Biochemist: The target is a TfoX family protein from Gammaproteobacteria, possibly a single domain: MQQAGDVSARAMFGGYGLYFHDLQHGKIMFALVANDILYFKTDSGNRPDFERRDLPAFSYRNKDKTYNMSYHRAPEEVFDDPDEMQQWVNSALGAALRAKKTGRRDQQ

The starting nanobody, numbered sequentially along its chain, is: QVQLVESGGGLVQPGGSLRLSCAASGFIFLLAGIGWYRQAPGKQRELVARFRTRRKPTYADSVKGRFTISGDNAKNTVYLQMNSLKPEDTAVYYCNAAVYSFSGPITLVDYWGQGTQVTVSS

The predicted pose of the binder on its target:
Amino acid sequence: MQQAGDVSARAMFGGYGLYFHDLQHGKIMFALVANDILYFKTDSGNRPDFERRDLPAFSYRNKDKTYNMSYHRAPEEVFDDPDEMQQWVNSALGAALRAKKTGRRDQQ
Amino acid sequence: QVQLVESGGGLVQPGGSLRLSCAASGFIFLLAGIGWYRQAPGKQRELVARFRTRRKPTYADSVKGRFTISGDNAKNTVYLQMNSLKPEDTAVYYCNAAVYSFSGPITLVDYWGQGTQVTVSS
């Protein structure tokens, strides 16, 4: 398992989940990596920020159906700018925490 | 623990080729920027080429068209193909990784390999 401070990566089917480790809230999945693309957790509260930038939702195909997940592609700025990474990680953590409080819409 | 292990340096004649490798471990490779720097005796270390997954590589003007950086995410390895080598390419080549730390405020931390000597000499 790879780790970078309070964040760890864990292998998932077809990719990686990225988890933030918080003493108050425990282990929070806020991002995933699929096909070498980083996606951040979204919900109705933060999704407009991604859609405004034309950052597509993560989707995958199982059998003949396409499934959309509540994750959107990360903007390119996060890879070279710690302040941008902080902002977008905070946005994703907010969405993930709201999902826990509303009783398990992890897909939102 | 971050580790960067360079290989592939050596002695070559002008016009020749070398391929450098940087095997990386101990960080989330997708999130890192990995690159090659070089330092000739008495000179400052300079960027040669920089790789990031699924992004266009960048190159120093002095190596454009001759050097190609690439990555293999499955092997956590970055390569520098050096063609049409010139005596002025003689230097120690260092692998660098800019790696995110999520301990407190998010920061980028630089890690460096041991260096590998490239000598271009007629």

Structural biologist: All structures and binding outcomes here come from computational prediction, not laboratory measurement.

Biochemist: What happens with the binder mutations R55Y and Y100D?

Structural biologist: In CDR2, R55 forms a salt bridge with target E76. In CDR3, Y100 hydrogen-bonds to the target backbone at V78 and D81 and rests against V78, F79, P82 and M85. The variant scores far below the starting design and cannot be placed reliably. Losing a charge pair and a buried ring, while adding acid near an acidic loop, probably explains it.

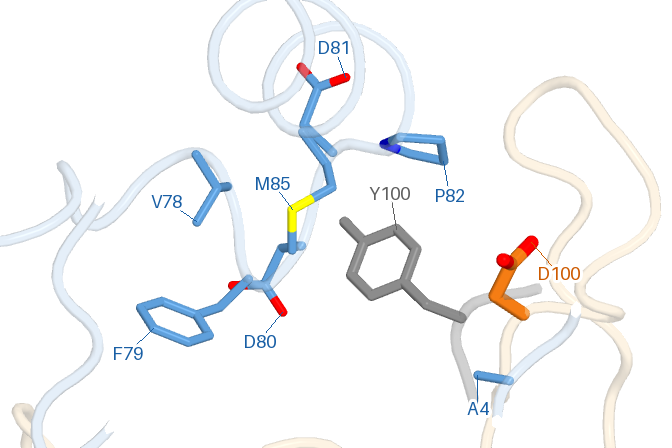
Y100D overlaid on the earlier pose near target V78 to P82, with the old side chain gray, the new one orange and target residues blue. Each close-up shows one of several predicted models, with close polar atoms joined by dashes; some don't hold up in repeat predictions, and the text doesn't count them.

Biochemist: What about F27A and I28L in CDR1?

Structural biologist: F27 grazes target Q2, and I28 lies against target A9. This ranks much lower. L28 finds no stable partner, and binder L30 leaves target V33 and D36, suggesting that the loop rearranges.

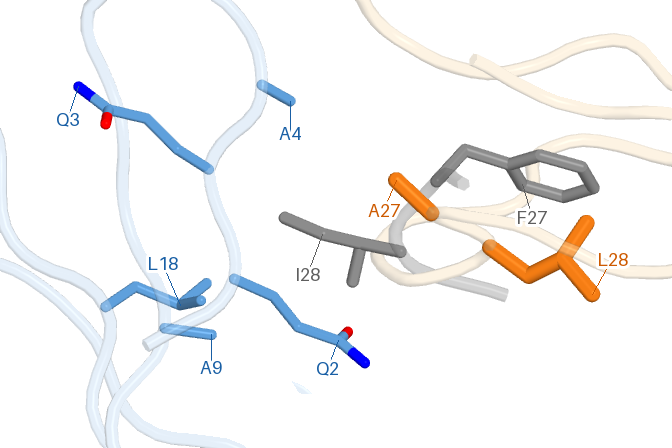
F27A and I28L near target Q2, Q3 and A9.

Biochemist: And R54N with R55K?

Structural biologist: R54 lies along target D36 and I37, while R55 pairs with target E76. The ranking is essentially unchanged, so the starting design remains the current lead. N54 hydrogen-bonds to the target's D36 backbone and K55 pairs with its D80, apparently comparable replacements.

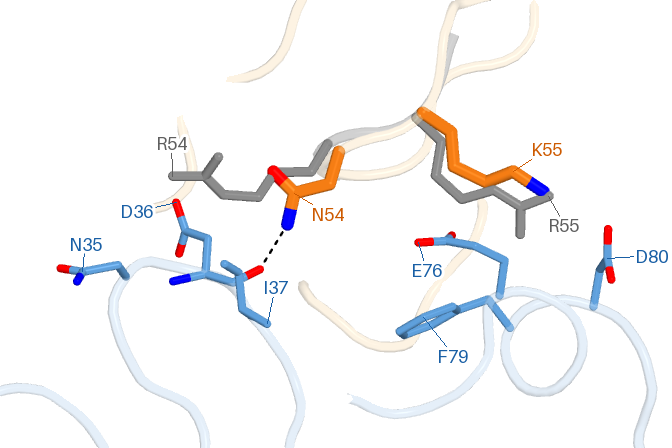
R54N and R55K near target D36, E76 and D80.

Biochemist: How do L31F and I106V fare?

Structural biologist: L31 in CDR1 touches target F79. I106 in CDR3 meets target M85, Q86 and V89, with a backbone hydrogen bond to Q86. The variant is predicted to bind more tightly and becomes the current lead, carrying both mutations forward. F31 reaches target L18, V33, L38, F79 and M85, while V106 keeps the hydrogen bond and trades V89 for P82. Filling a hydrophobic pocket with the larger ring is a plausible reason, though neither mutation is isolated.

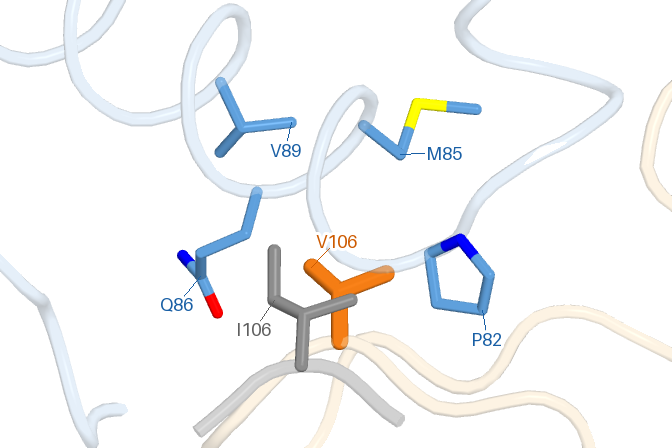
I106V beside target P82, M85, Q86 and V89.

Biochemist: What do R54N and Y100L do?

Structural biologist: R54 now sits by target D36 and R73 and pairs with E76; Y100 still grips the target's V78 to M85 stretch. This scores far below the current lead. The binder docks differently, with L100 against target A4 and V7. Since R54N was tolerated earlier, losing the tyrosine is the likelier cause.

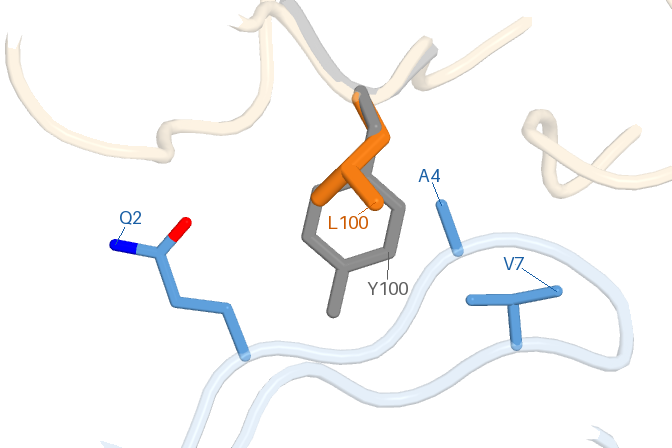
Y100L near target Q2, A4 and V7, with the old binder overlaid on the new pose.

Biochemist: Suppose we take R54D and R55Y?

Structural biologist: Both arginines pair with target E76, and R55 also with D80. Predicted binding is much weaker, and the pose shifts. D54 gains a salt bridge to target R73 but sits near E76, while Y55 only brushes target D36. This acidic patch seems to want positive partners.

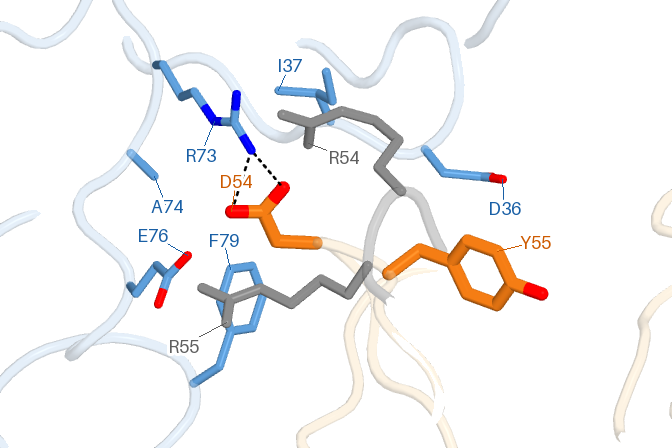
R54D and R55Y near target D36, R73 and E76, with the old binder overlaid on the new pose.

Biochemist: Y100R together with T107V?

Structural biologist: Y100 lies against target F79, P82 and M85, and binder T107 skims P82. The variant ranks far lower, with no dependable docking. Arginine may suit the nearby acids, but probably cannot replace a ring on this hydrophobic surface.

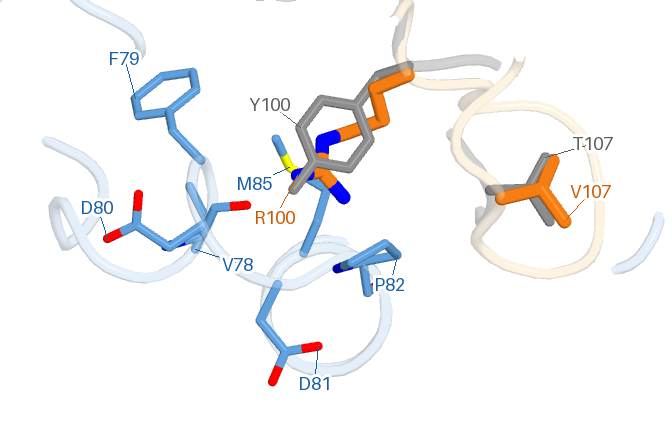
Y100R and T107V overlaid on the earlier pose near target F79, P82 and M85.

Biochemist: What comes of I28V and F31D?

Structural biologist: I28 touches target Y16, and F31 occupies the hydrophobic pocket. These score well below the current lead. V28 loses its contact and D31 hardly reaches target F79, presumably because burying a charge there is costly.

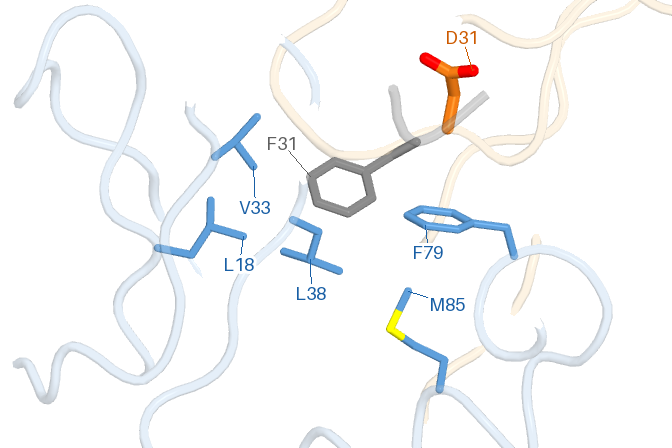
F31D near target L18, V33, L38, F79 and M85.

Biochemist: And I28A with R55W?

Structural biologist: I28 meets target Y16, and R55 bridges to target E76 and D80. This variant is predicted to bind more weakly. A28 scarcely reaches Y16, and W55 hydrogen-bonds to E76 but offers no charge. Either loss could contribute.

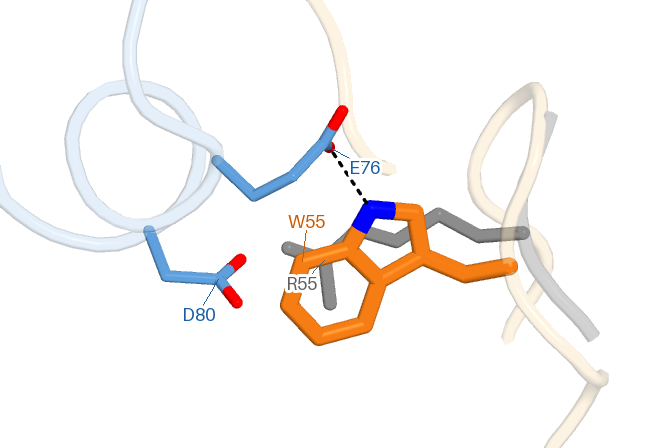
R55W beside target E76 and D80.

Biochemist: How about R52S and Y100F?

Structural biologist: R52 in CDR2 pairs with target D80 and hydrogen-bonds to the F79 backbone; Y100 bonds to the target backbone at V78 and D81. The pair ranks lower. S52 makes no lasting contact, while F100 keeps the ring contacts but lacks the hydroxyl. The missing polar bonds probably matter.

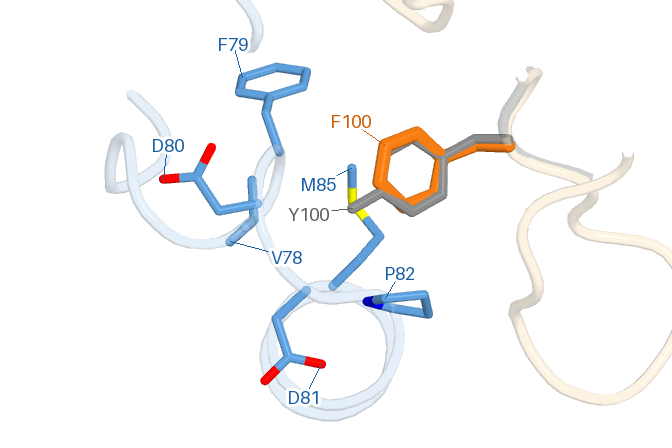
Y100F beside target V78 to P82 and M85.

Biochemist: What of I28M and F29L?

Structural biologist: I28 rests on target Y16, and F29 has no consistent partner. The variant scores above the current lead and replaces it, so both mutations stay. M28 still meets Y16, and L29 still has no partner. Elsewhere, binder F102 gains a backbone hydrogen bond with target A4, but other contacts disappear, so the gain has no clear explanation.

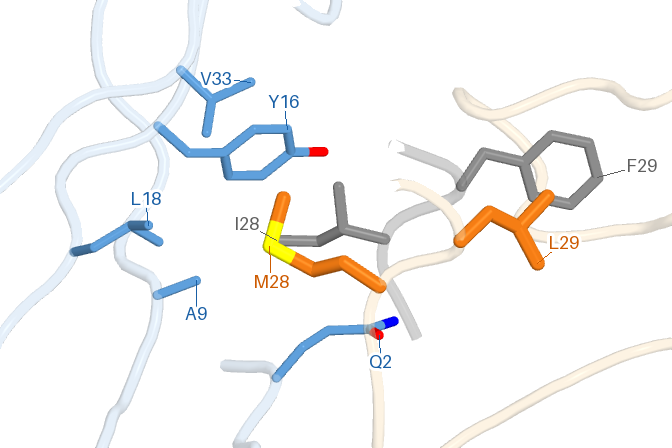
I28M and F29L near target A9, Y16 and L18.

Biochemist: What follows from G26A and S103Y?

Structural biologist: G26 in CDR1 skims target Q2 to A4, and S103 in CDR3 skims target G5 and D6. The result ranks much lower. Y103 adds no real contact, the pose shifts, and binder L30 leaves target V33 and F79. Added bulk may disturb the loops.

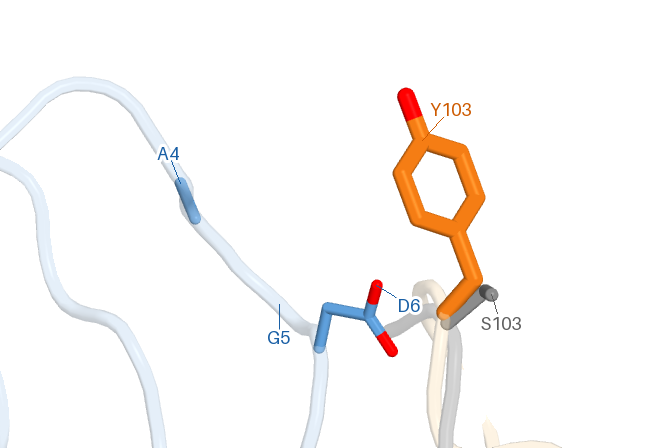
S103Y near target A4, G5 and D6.

Biochemist: And F27W with F31Y?

Structural biologist: F27 brushes target Q2 and Q3, while F31 nestles among target L18, L38, F79 and M85. The model predicts far weaker binding. W27 has no stable contact and Y31 only grazes F79. The pocket may not accommodate a hydroxyl, although W27 could also displace the loop.

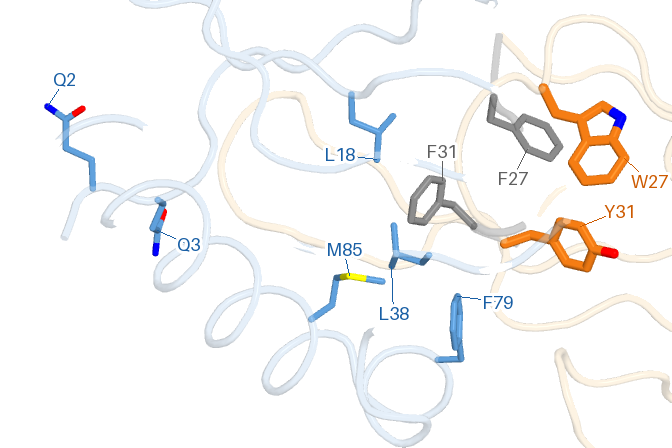
F27W and F31Y near target Q2, L18, L38, F79 and M85.

Biochemist: Where do R52K and L108F land?

Structural biologist: R52 engages target F79 and D80, and L108 in CDR3 covers target P82. The variant scores level with the current lead, which stays. K52 keeps the hydrogen bond and salt bridge, and F108 still covers P82, so the chemistry appears preserved.

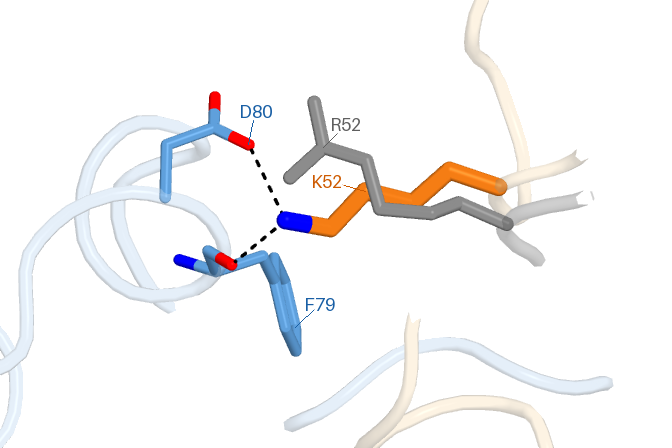
R52K beside target F79 and D80.

Biochemist: What about L30D and Y100M?

Structural biologist: L30 lies against target V33 and F79, and Y100 now bonds to the target backbone at V78, F79 and D81. This ranks far lower, and its placement is uncertain. Aspartate likely clashes with the nonpolar surroundings, and methionine has neither ring nor hydroxyl.

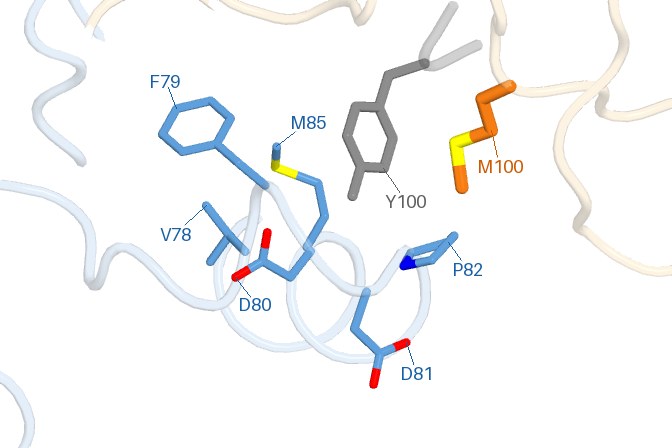
Y100M overlaid on the earlier pose near target V78 to P82 and M85.

Biochemist: G26P alongside T53D?

Structural biologist: G26 lightly touches target Q2 to A4, and T53 in CDR2 meets target D36. They score far below the current lead. The pose shifts, P26 loses contact, and D53 ends up near target E76. Charge repulsion or a stiffened CDR1 could be responsible.

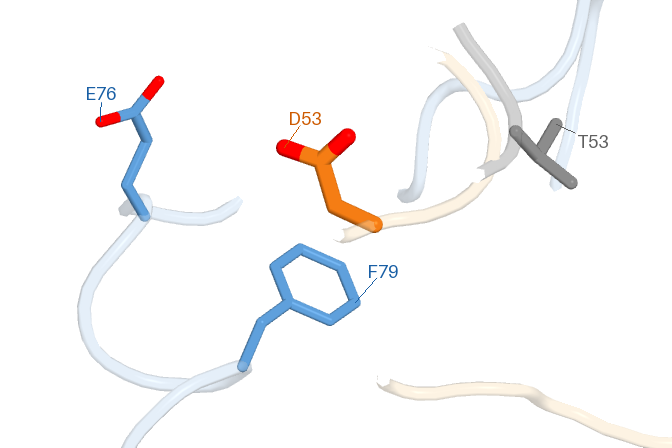
T53D near target E76 and F79, with the old binder overlaid on the new pose.

Biochemist: How do L30F and R52W compare?

Structural biologist: L30 touches target V33 and F79, and R52 pairs with target D80. Binding is predicted to be much weaker. F30 adds target D36 and L38, but binder F31 loses target F79, and W52 makes neither of arginine's polar bonds. Extra bulk apparently fails to compensate.

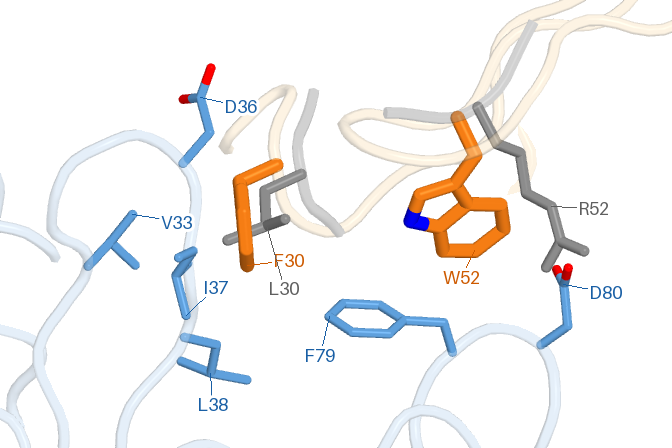
L30F and R52W near target V33, L38, F79 and D80.

Biochemist: And L30F with Y100H?

Structural biologist: L30 covers target V33 and F79, while Y100 bonds along the target's V78 to D81 backbone. The variant ranks far lower. F30 again spreads further, but H100 keeps only the V78 bond and loses target P82. Histidine may be too short, though F30 could share the blame.

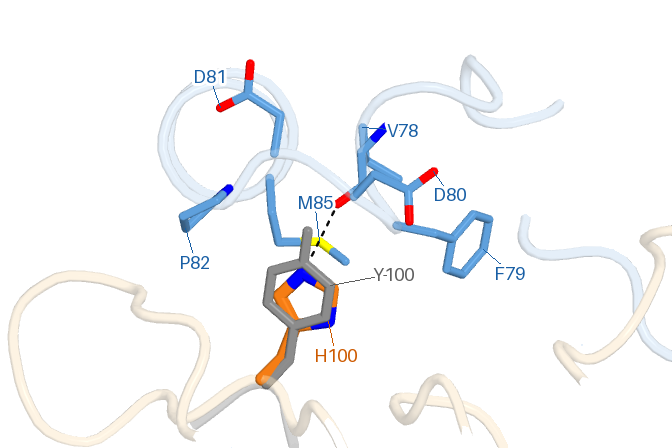
Y100H beside target V78 to P82 and M85.

Biochemist: Which design is best overall, and what does this target want?

Structural biologist: The current lead, with I28M, F29L, L31F and I106V, ranks far above the start and has a confidently predicted interface: QVQLVESGGGLVQPGGSLRLSCAASGFMLLFAGIGWYRQAPGKQRELVARFRTRRKPTYADSVKGRFTISGDNAKNTVYLQMNSLKPEDTAVYYCNAAVYSFSGPVTLVDYWGQGTQVTVSS

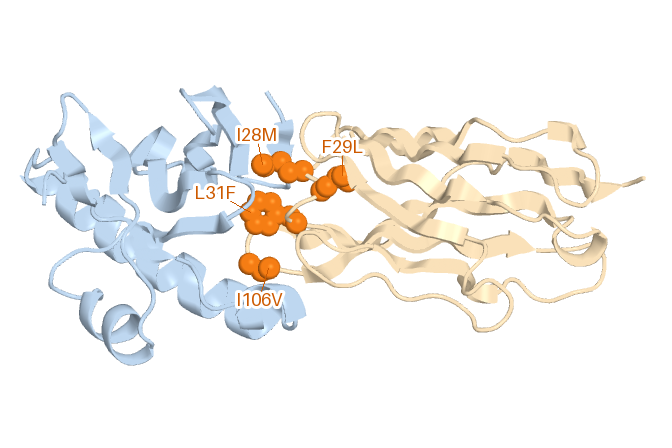
The final complex, with the target pale blue, the binder pale orange and side chains changed from the start as orange spheres.

Structural biologist: The predictions favor a hydrophobic core around target F79 and M85, edged by positive charge. In the binder, that means leucine at 30, phenylalanine at 31, and tyrosine at 100, whose ring and hydroxyl both engage the target. Binder M28 meets target Y16, F102 pairs with the backbone at target A4 and D6, and V106 and L108 cover target P82. Binder positions 52 and 55 favor arginine or lysine facing target E76 and D80, while 54 can tolerate asparagine.

The predictions argue against acids at binder positions 30, 31, 53, 54 and 100, aromatics at 52 or 55, and replacing G26, F27 or Y100. Because mutations always come in pairs, these individual preferences remain inferences.